The target was a LytTR family transcriptional regulator from Eubacterium, possibly a single domain of it: MKITVDLDENYIENEVVIKCSKINEEIIELQKVISTYKSKNVKIKLYKVNVVYYEFLENIIFFETEGDVVKAHTRDEIFMTKNRLYELEQILPYYFCRISKSAIVNVKEIYSISKNITASSKIEFKDTYKHVFVSRGYFKPLKNKIEEIRSVI

The starting design was a minibinder of 63 residues: NKILEELIEIFEDMDAFLEEAEEIIKKNGDEEVKKIYDFTMSEYKKLEKIIHALEEKIAKEKQ

In silico complex, binder last:
Amino acid sequence: MKITVDLDENYIENEVVIKCSKINEEIIELQKVISTYKSKNVKIKLYKVNVVYYEFLENIIFFETEGDVVKAHTRDEIFMTKNRLYELEQILPYYFCRISKSAIVNVKEIYSISKNITASSKIEFKDTYKHVFVSRGYFKPLKNKIEEIRSVI
Amino acid sequence: NKILEELIEIFEDMDAFLEEAEEIIKKNGDEEVKKIYDFTMSEYKKLEKIIHALEEKIAKEKQ
Repeated sequence: MKITVDLDENYIENEVVIKCSKINEEIIELQKVISTYKSKNVKIKLYKVNVVYYEFLENIIFFETEGDVVKAHTRDEIFMTKNRLYELEQILPYYFCRISKSAIVNVKEIYSISKNITASSKIEFKDTYKHVFVSRGYFKPLKNKIEEIRSVI
Repeated sequence: NKILEELIEIFEDMDAFLEEAEEIIKKNGDEEVKKIYDFTMSEYKKLEKIIHALEEKIAKEKQ
């Protein structure tokens, strides 16, 4: 398979063209991989009762364990996942951070962190009353992740 | 507060257990450890809520 990159500063959008004589399983798999690679339009499969949803990851502000189920939160909705937090930690993009055994946060969506010297610190998000807590042992890694993301962009 | 301190100690013990359980599951996918993990995680979350409620109550009383 030949792969070439056509660089031109005048291009506004990136484009992928697959040139093939016929569509076989290899081409279908390649198209699927390319479609799921789009970082700013990445979706995650979520659930409400018997309904499947494909939600944009950028809309998820945190994942949190409730009982024996992990729930995905947007600002105004709650979905269920089939994954445990430690499984999600392995597949989520770099801007999601484990903040306790019970929660993963979208670092880009953090509005404020109220420090607490006891068990936990409270994270708040803009335009919602939802909140999540950072366990004491997770605060330093979270702070480092926040600084890393700001320094990249 | 003595009760809060004891609850935090239990919470930290559960955290350590959950860490070990995650490592075991990652290595071999042990289904019995997964069941214990899920049960302990549920109890961990309940205790977390109780601790946060007590911390809020104490903070209000200090005003």

Two binder helices lay across the site. Helix 1 faced target Tyr86 and the basic residues Arg98, Lys101 and Arg136, while helix 2 ran from target Arg84, past Glu64, Thr65 and Ser102, to Phe133 and the loop around Thr118. Every residue cited with a number above 63 is the target's, and the rest are the binder's.

All structures and changes in binding were computed, not measured. Each trial was built on and compared with the best design so far, called the template.

## Trial 1: p.Lys45Val

Following p.Lys45Val, predicted binding was greatly enhanced. On helix 2, Lys45 had formed a salt bridge with target Glu64 and rested against Thr65. Valine kept only the Thr65 contact, but binder Glu48 no longer lay close to the like charge of Glu64. Relief of that repulsion and the fit of a compact side chain may both have helped. The variant became the template.

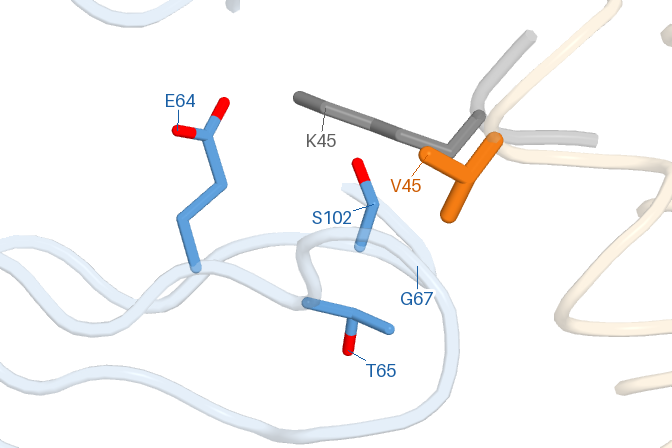
The p.Lys45Val mutation, with the old side chain gray, the new one orange, and target Glu64, Thr65, Gly67 and Ser102 blue. The close-ups each come from a single predicted structure, whose polar contacts are dashed; the description keeps to bonds found in a majority of the models.

## Trial 2: p.Glu19Ile

With p.Glu19Ile, modelled binding deteriorated sharply against the template. Isoleucine on helix 1 still touched target Lys101 but could not replace the glutamate's salt bridge. Binder Asp15 also lost its bridge to that lysine, and a new one from Glu22 evidently did not compensate.

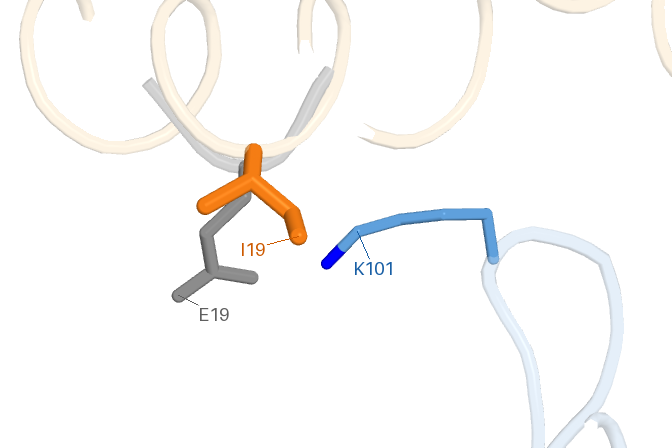
The p.Glu19Ile mutation beside target Lys101.

## Trial 3: p.Met41Leu

With p.Met41Leu in place, affinity was expected to increase. Methionine on helix 2 had contacted target Thr65, Lys101 and Ser102. Leucine kept the first two, and binder Tyr44 gained a hydrogen bond to the Lys101 backbone. The shorter, less flexible side chain may have let the helix settle more favorably. The mutation was carried forward.

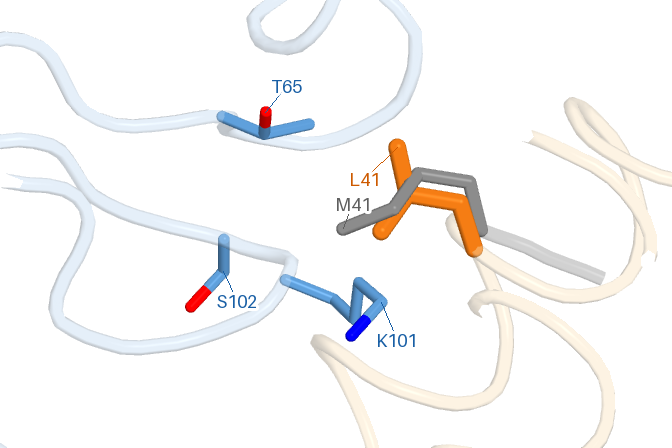
The p.Met41Leu mutation with target Thr65, Lys101 and Ser102.

## Trial 4: p.Glu19Trp

Of the template and the p.Glu19Trp variant, the better predicted binder was the template, by far. Tryptophan lay against target Lys101, but as with isoleucine, the salt bridges from positions 19 and 15 disappeared. Two different hydrophobic shapes had fared alike, suggesting that this position needed its negative charge.

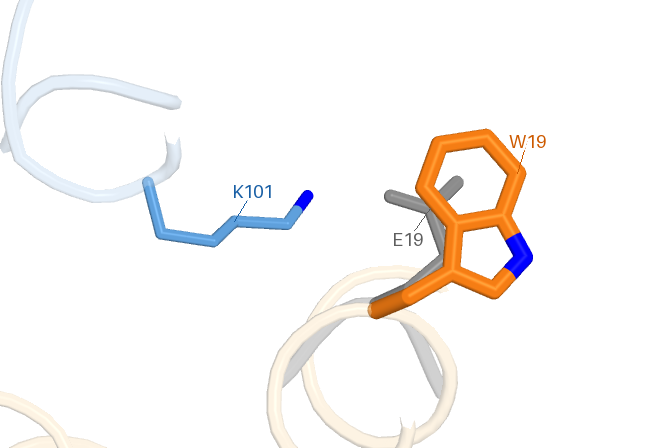
The p.Glu19Trp mutation beside target Lys101.

## Trial 5: p.Ser42Thr

The p.Ser42Thr mutation appeared to have little effect on computed binding. Serine on helix 2 had no consistent partner, and threonine only grazed target Gly67, so the extra methyl group added little contact. The template was retained.

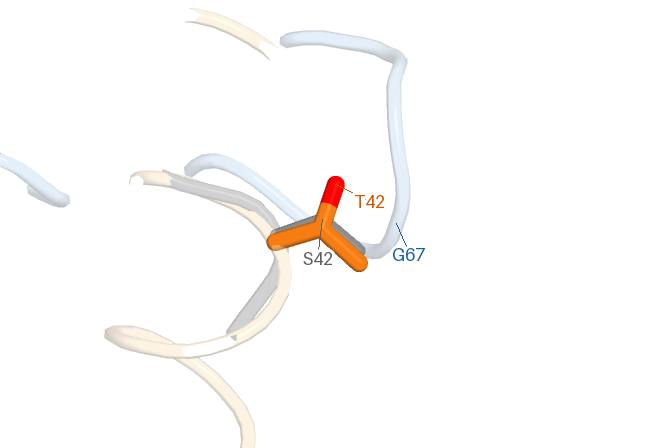
The p.Ser42Thr mutation near target Gly67.

## Trial 6: p.Asp38Phe

For p.Asp38Phe, the predicted outcome was essentially no change in affinity. A salt bridge from helix 2 to target Arg84 gave way to packing against the same residue. Arginine can partner aromatic rings as well as carboxylates, which may explain the even exchange. Asp38 stayed.

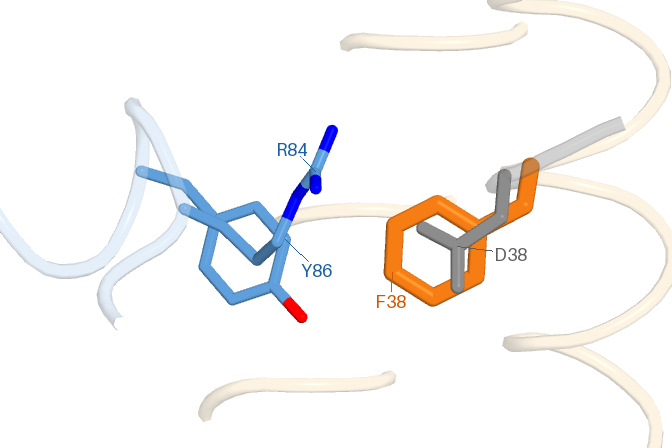
The p.Asp38Phe mutation with target Arg84 and Tyr86.

## Trial 7: p.Glu12Tyr

Following p.Glu12Tyr, predicted binding was practically unaltered. Glutamate on helix 1 had paired with the charge of target Arg136, whereas tyrosine lay against Ser135 and Arg136 and hydrogen-bonded to the latter's backbone. These gains perhaps offset the loss of the salt bridge and of binder Asp15's contacts with target Tyr138. The mutation was not adopted.

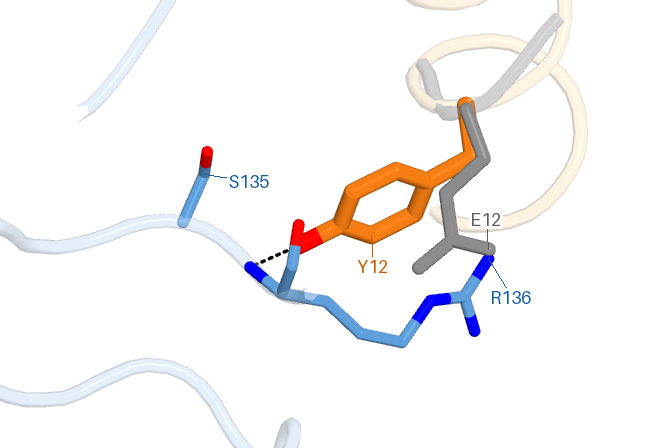
The p.Glu12Tyr mutation with target Ser135 and Arg136.

## Trial 8: p.Ile8Tyr/p.Glu19Trp/p.His52Ser

With p.Ile8Tyr/p.Glu19Trp/p.His52Ser, modelled binding fell far below the template's. Ile8 had touched target Thr118, Glu19 had paired with Lys101, and His52 had rested on Phe133. The variant could not be placed reliably, so its contacts were unknown. Tryptophan at 19 had been very costly alone, and the share of the other mutations could not be separated.

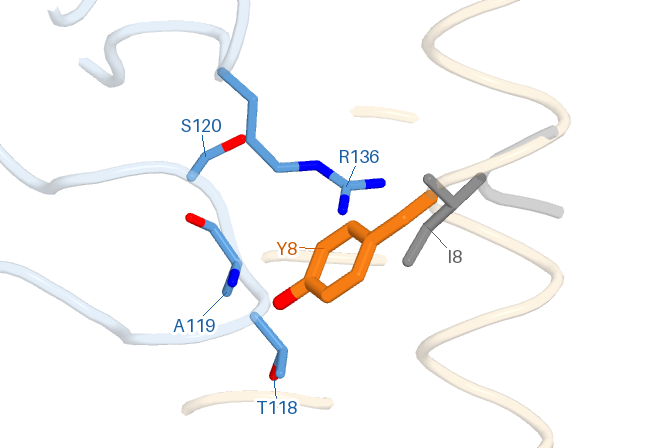
The p.Ile8Tyr mutation with target Thr118, Ala119, Ser120 and Arg136.

## Trial 9: p.Ser42Lys/p.Val45Leu/p.His52Asn

Given p.Ser42Lys/p.Val45Leu/p.His52Asn, affinity was expected to decrease. Lys42 gained a salt bridge to target Asp68, position 45 moved from Thr65 to Ser102, and position 52 left Phe133 for Thr118. The binder as a whole shifted, and helix 1 lost its packing on Thr118 and Glu12's bridge to Arg136. That rearrangement may have outweighed the new ion pair.

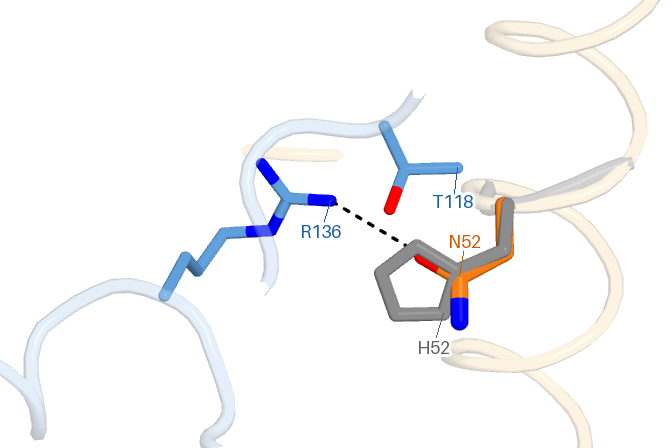
The p.His52Asn mutation with target Thr118 and Arg136, the old binder superposed on the new pose.

## Trial 10: p.Leu41Tyr

Between the template and the p.Leu41Tyr variant, the prediction strongly favored the template. Tyrosine kept leucine's contacts with target Thr65 and Lys101 and added hydrogen bonds to both. However, binder Leu4 and Ile8 left Thr118, and Asp15 lost its hydrogen bond to Tyr138. The large ring may have made its local bonds at the expense of the overall fit.

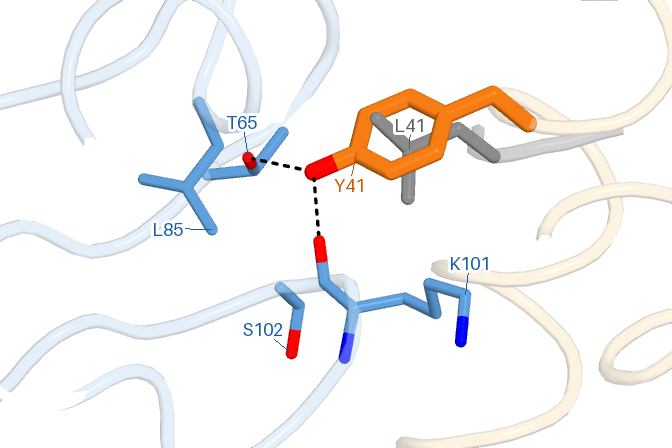
The p.Leu41Tyr mutation with target Thr65, Leu85, Lys101 and Ser102.

## Trial 11: p.Ile8Arg/p.Tyr44Glu/p.Glu55Asn

The combination p.Ile8Arg/p.Tyr44Glu/p.Glu55Asn appeared to impair computed binding severely. It replaced Ile8, which had touched target Thr118; Tyr44, whose ring had lain against Lys101 and Ser102; and Glu55, which had hydrogen-bonded to Thr118. No dependable arrangement of the complex emerged, and no single mutation could be blamed.

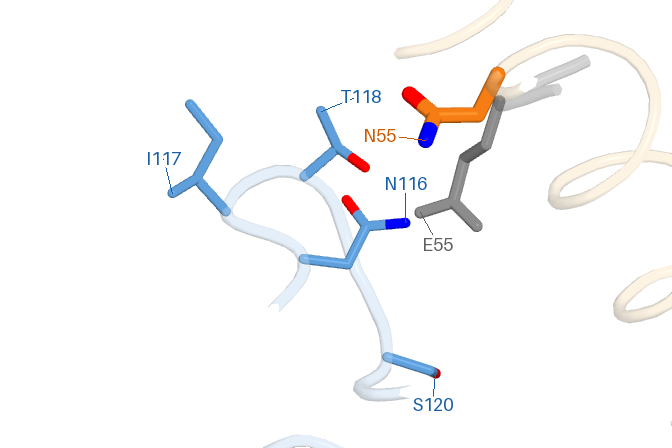
The p.Glu55Asn mutation with target Asn116, Ile117, Thr118 and Ser120.

## Trial 12: p.Leu18Thr

For p.Leu18Thr, the predicted outcome was a loss of affinity. Both side chains reached target Lys101 from helix 1, but the smaller, more polar threonine probably covered the lysine's hydrocarbon stem less well. Hydrogen bonds from binder Tyr44 to the Lys101 backbone and from Asp15 to Tyr138 were also lost.

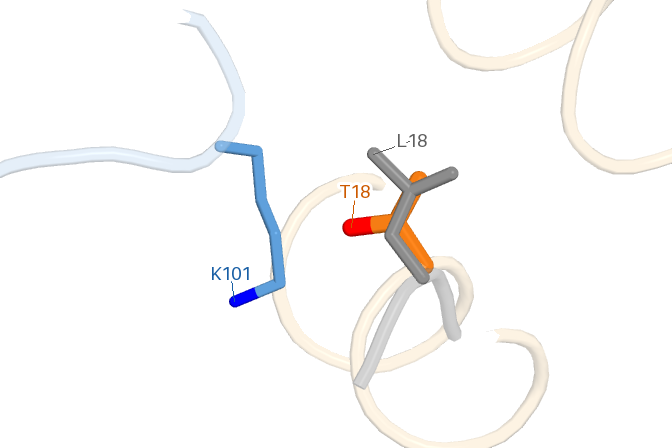
The p.Leu18Thr mutation beside target Lys101.

## Trial 13: p.Glu55Leu

Following p.Glu55Leu, modelled binding was about the same. Glutamate, late in helix 2, had contacted target Asn116 and hydrogen-bonded to Thr118, while leucine merely brushed that loop. A new hydrogen bond from binder His52 to target Ser120 may have made up the difference. Glu55 was kept.

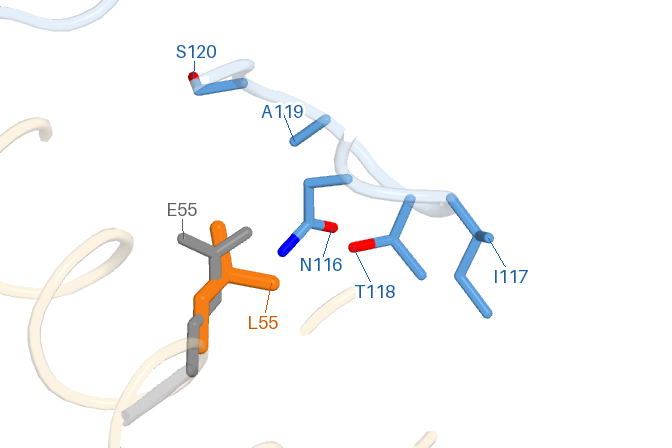
The p.Glu55Leu mutation with target residues Asn116 to Ser120.

## Trial 14: p.Val45Leu

With p.Val45Leu, predicted binding deteriorated greatly relative to the template. Leucine preserved valine's contact with target Thr65 and extended to Ser102, yet binder Leu4 parted from Thr118 and Asp15 from Tyr138. As both lysine and leucine ranked well below valine, compactness seemed to matter more here than hydrophobicity alone.

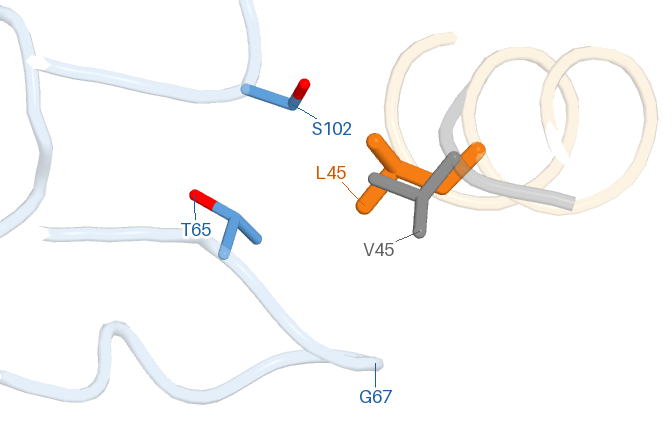
The p.Val45Leu mutation with target Thr65, Gly67 and Ser102.

## Trial 15: p.Lys26Ser

With p.Lys26Ser in place, affinity was expected to stay level. Near the end of helix 1, lysine had made only glancing contact with target Gln90, and serine made no lasting contact. There was apparently little to lose, and the template stood.

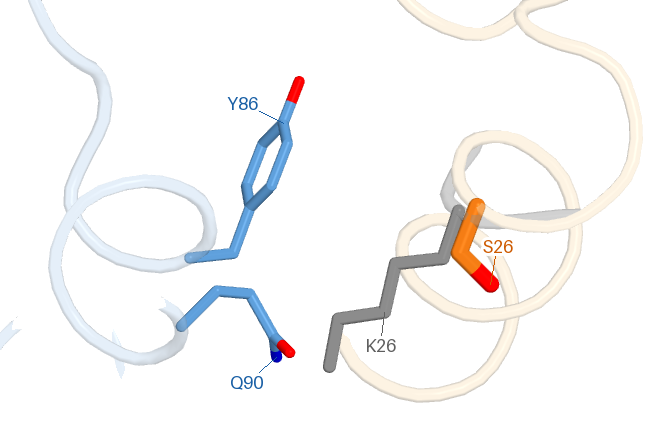
The p.Lys26Ser mutation with target Tyr86 and Gln90.

## Trial 16: p.Asp15Lys/p.Glu22Leu/p.Ile25Thr

Of the template and the p.Asp15Lys/p.Glu22Leu/p.Ile25Thr variant, the template was much the better predicted binder. Asp15 and Glu22 had formed salt bridges with target Lys101 and Arg98 respectively, and Ile25 had leaned on Tyr86. The variant's position was too uncertain to read contacts from. Removing two acids and adding a positive charge opposite a basic patch was a plausible cause, though the mutations were not tested separately.

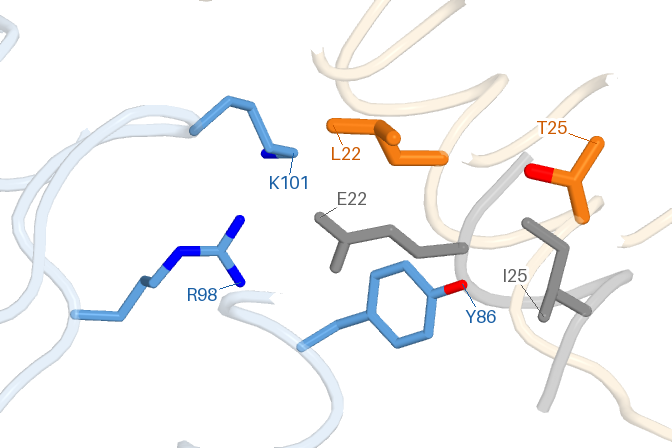
The p.Glu22Leu/p.Ile25Thr mutations with target Tyr86, Arg98 and Lys101, the variant superposed on the earlier design's pose.

## Trial 17: p.Lys26Leu/p.Ser42Lys/p.Glu48Gln

The combination p.Lys26Leu/p.Ser42Lys/p.Glu48Gln appeared to improve computed binding. Leu26 packed against target Tyr86 and Gln90, where lysine had hardly reached, and Lys42 gave a previously idle position a salt bridge to Asp68. Gln48 kept the glutamate's hydrogen bond to Ser102 without its charge, while binder Val45 lost contact with Thr65. Any of the three mutations may have contributed, and all entered the template.

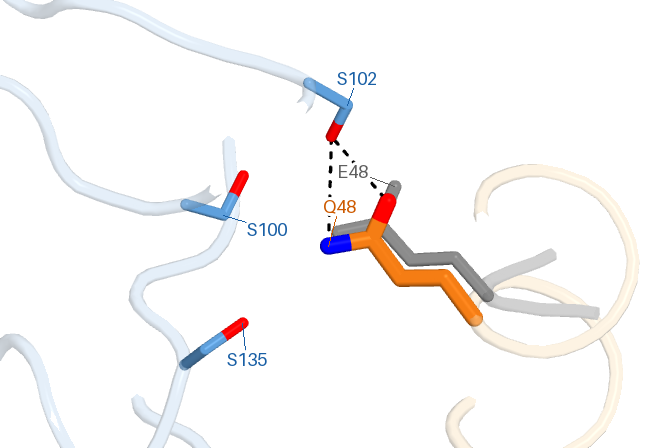
The p.Glu48Gln mutation with target Ser100, Ser102 and Ser135.

## Trial 18: p.Leu18Trp/p.His52Val/p.Glu55Ser

For p.Leu18Trp/p.His52Val/p.Glu55Ser, the predicted outcome was a large loss of affinity. Trp18 and Val52 still met target Lys101 and Phe133 respectively, but the short Ser55 gave up hydrogen bonds to Asn116, Thr118, Ser120 and the Ala119 backbone. Binder Asp15 also lost its bridge to Lys101. Crowding by tryptophan and a looser hold on the loop were both possible causes.

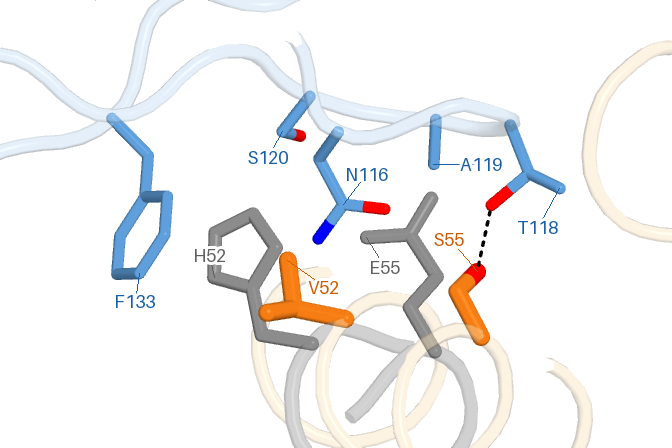
The p.His52Val/p.Glu55Ser mutations with target Asn116, Thr118, Ala119, Ser120 and Phe133.

## Trial 19: p.Glu22Asp

Following p.Glu22Asp, predicted binding was greatly reduced. Glutamate on helix 1 had lain against target Tyr86 and Lys101 and bridged to Arg98, despite the like charge of nearby Glu89. With aspartate, no trustworthy pose was obtained. The charge was unchanged and the side chain one methylene shorter, so reach was probably decisive, although aspartate also favors helices less.

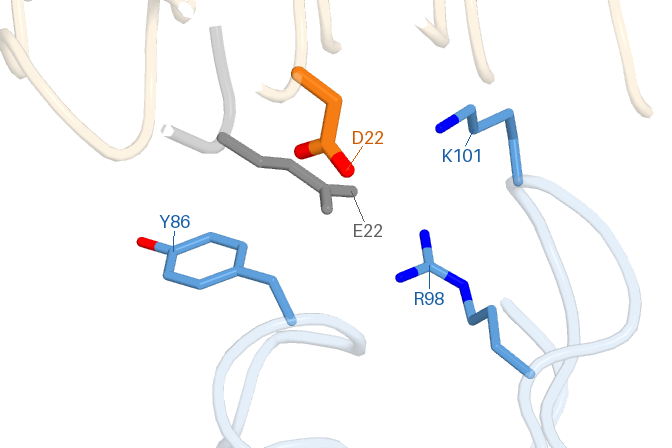
The p.Glu22Asp mutation with target Tyr86, Arg98 and Lys101.

## What the predictions favored

The best design came from trial 17. It carried p.Lys26Leu/p.Met41Leu/p.Ser42Lys/p.Lys45Val/p.Glu48Gln, had a confidently modelled interface and ranked far above the start in predicted binding.

Its sequence was: NKILEELIEIFEDMDAFLEEAEEIILKNGDEEVKKIYDFTLKEYVKLQKIIHALEEKIAKEKQ

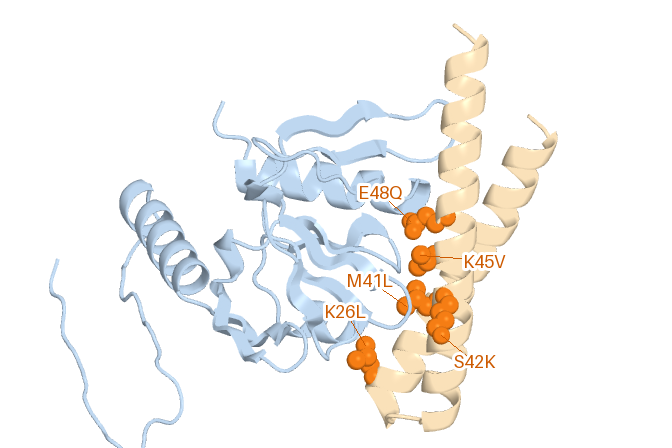
The whole final complex, with the target pale blue, the binder pale orange and the side chains that differ from the start as orange spheres.

The modelled interface centered on target Lys101. The predictions favored acids at binder positions 15 and 19 to meet its charge, with Leu18, Leu41 and Tyr44 packed around it and a full-length glutamate at 22 to reach Arg98. The evidence was most direct for positions 18, 19, 22 and 41, since Asp15 and Tyr44 were changed only in combinations.

Along helix 2, the predictions favored a compact valine at 45. Lysine at 42 opposite target Asp68 and glutamine at 48 beside Ser102 were favored as a set with leucine at 26, which joined Ile25 on Tyr86. His52 covered target Phe133, although its importance was never isolated. Positions 12, 38 and 55 each tolerated an uncharged replacement, so not every acid was essential.

The changes to avoid, by these predictions, were hydrophobic residues at 19, a shorter acid at 22, a small polar residue at 18 and added bulk at 41 or 45. At those last two positions, larger side chains gained contacts locally while others were lost across the interface, and predicted binding fell steeply.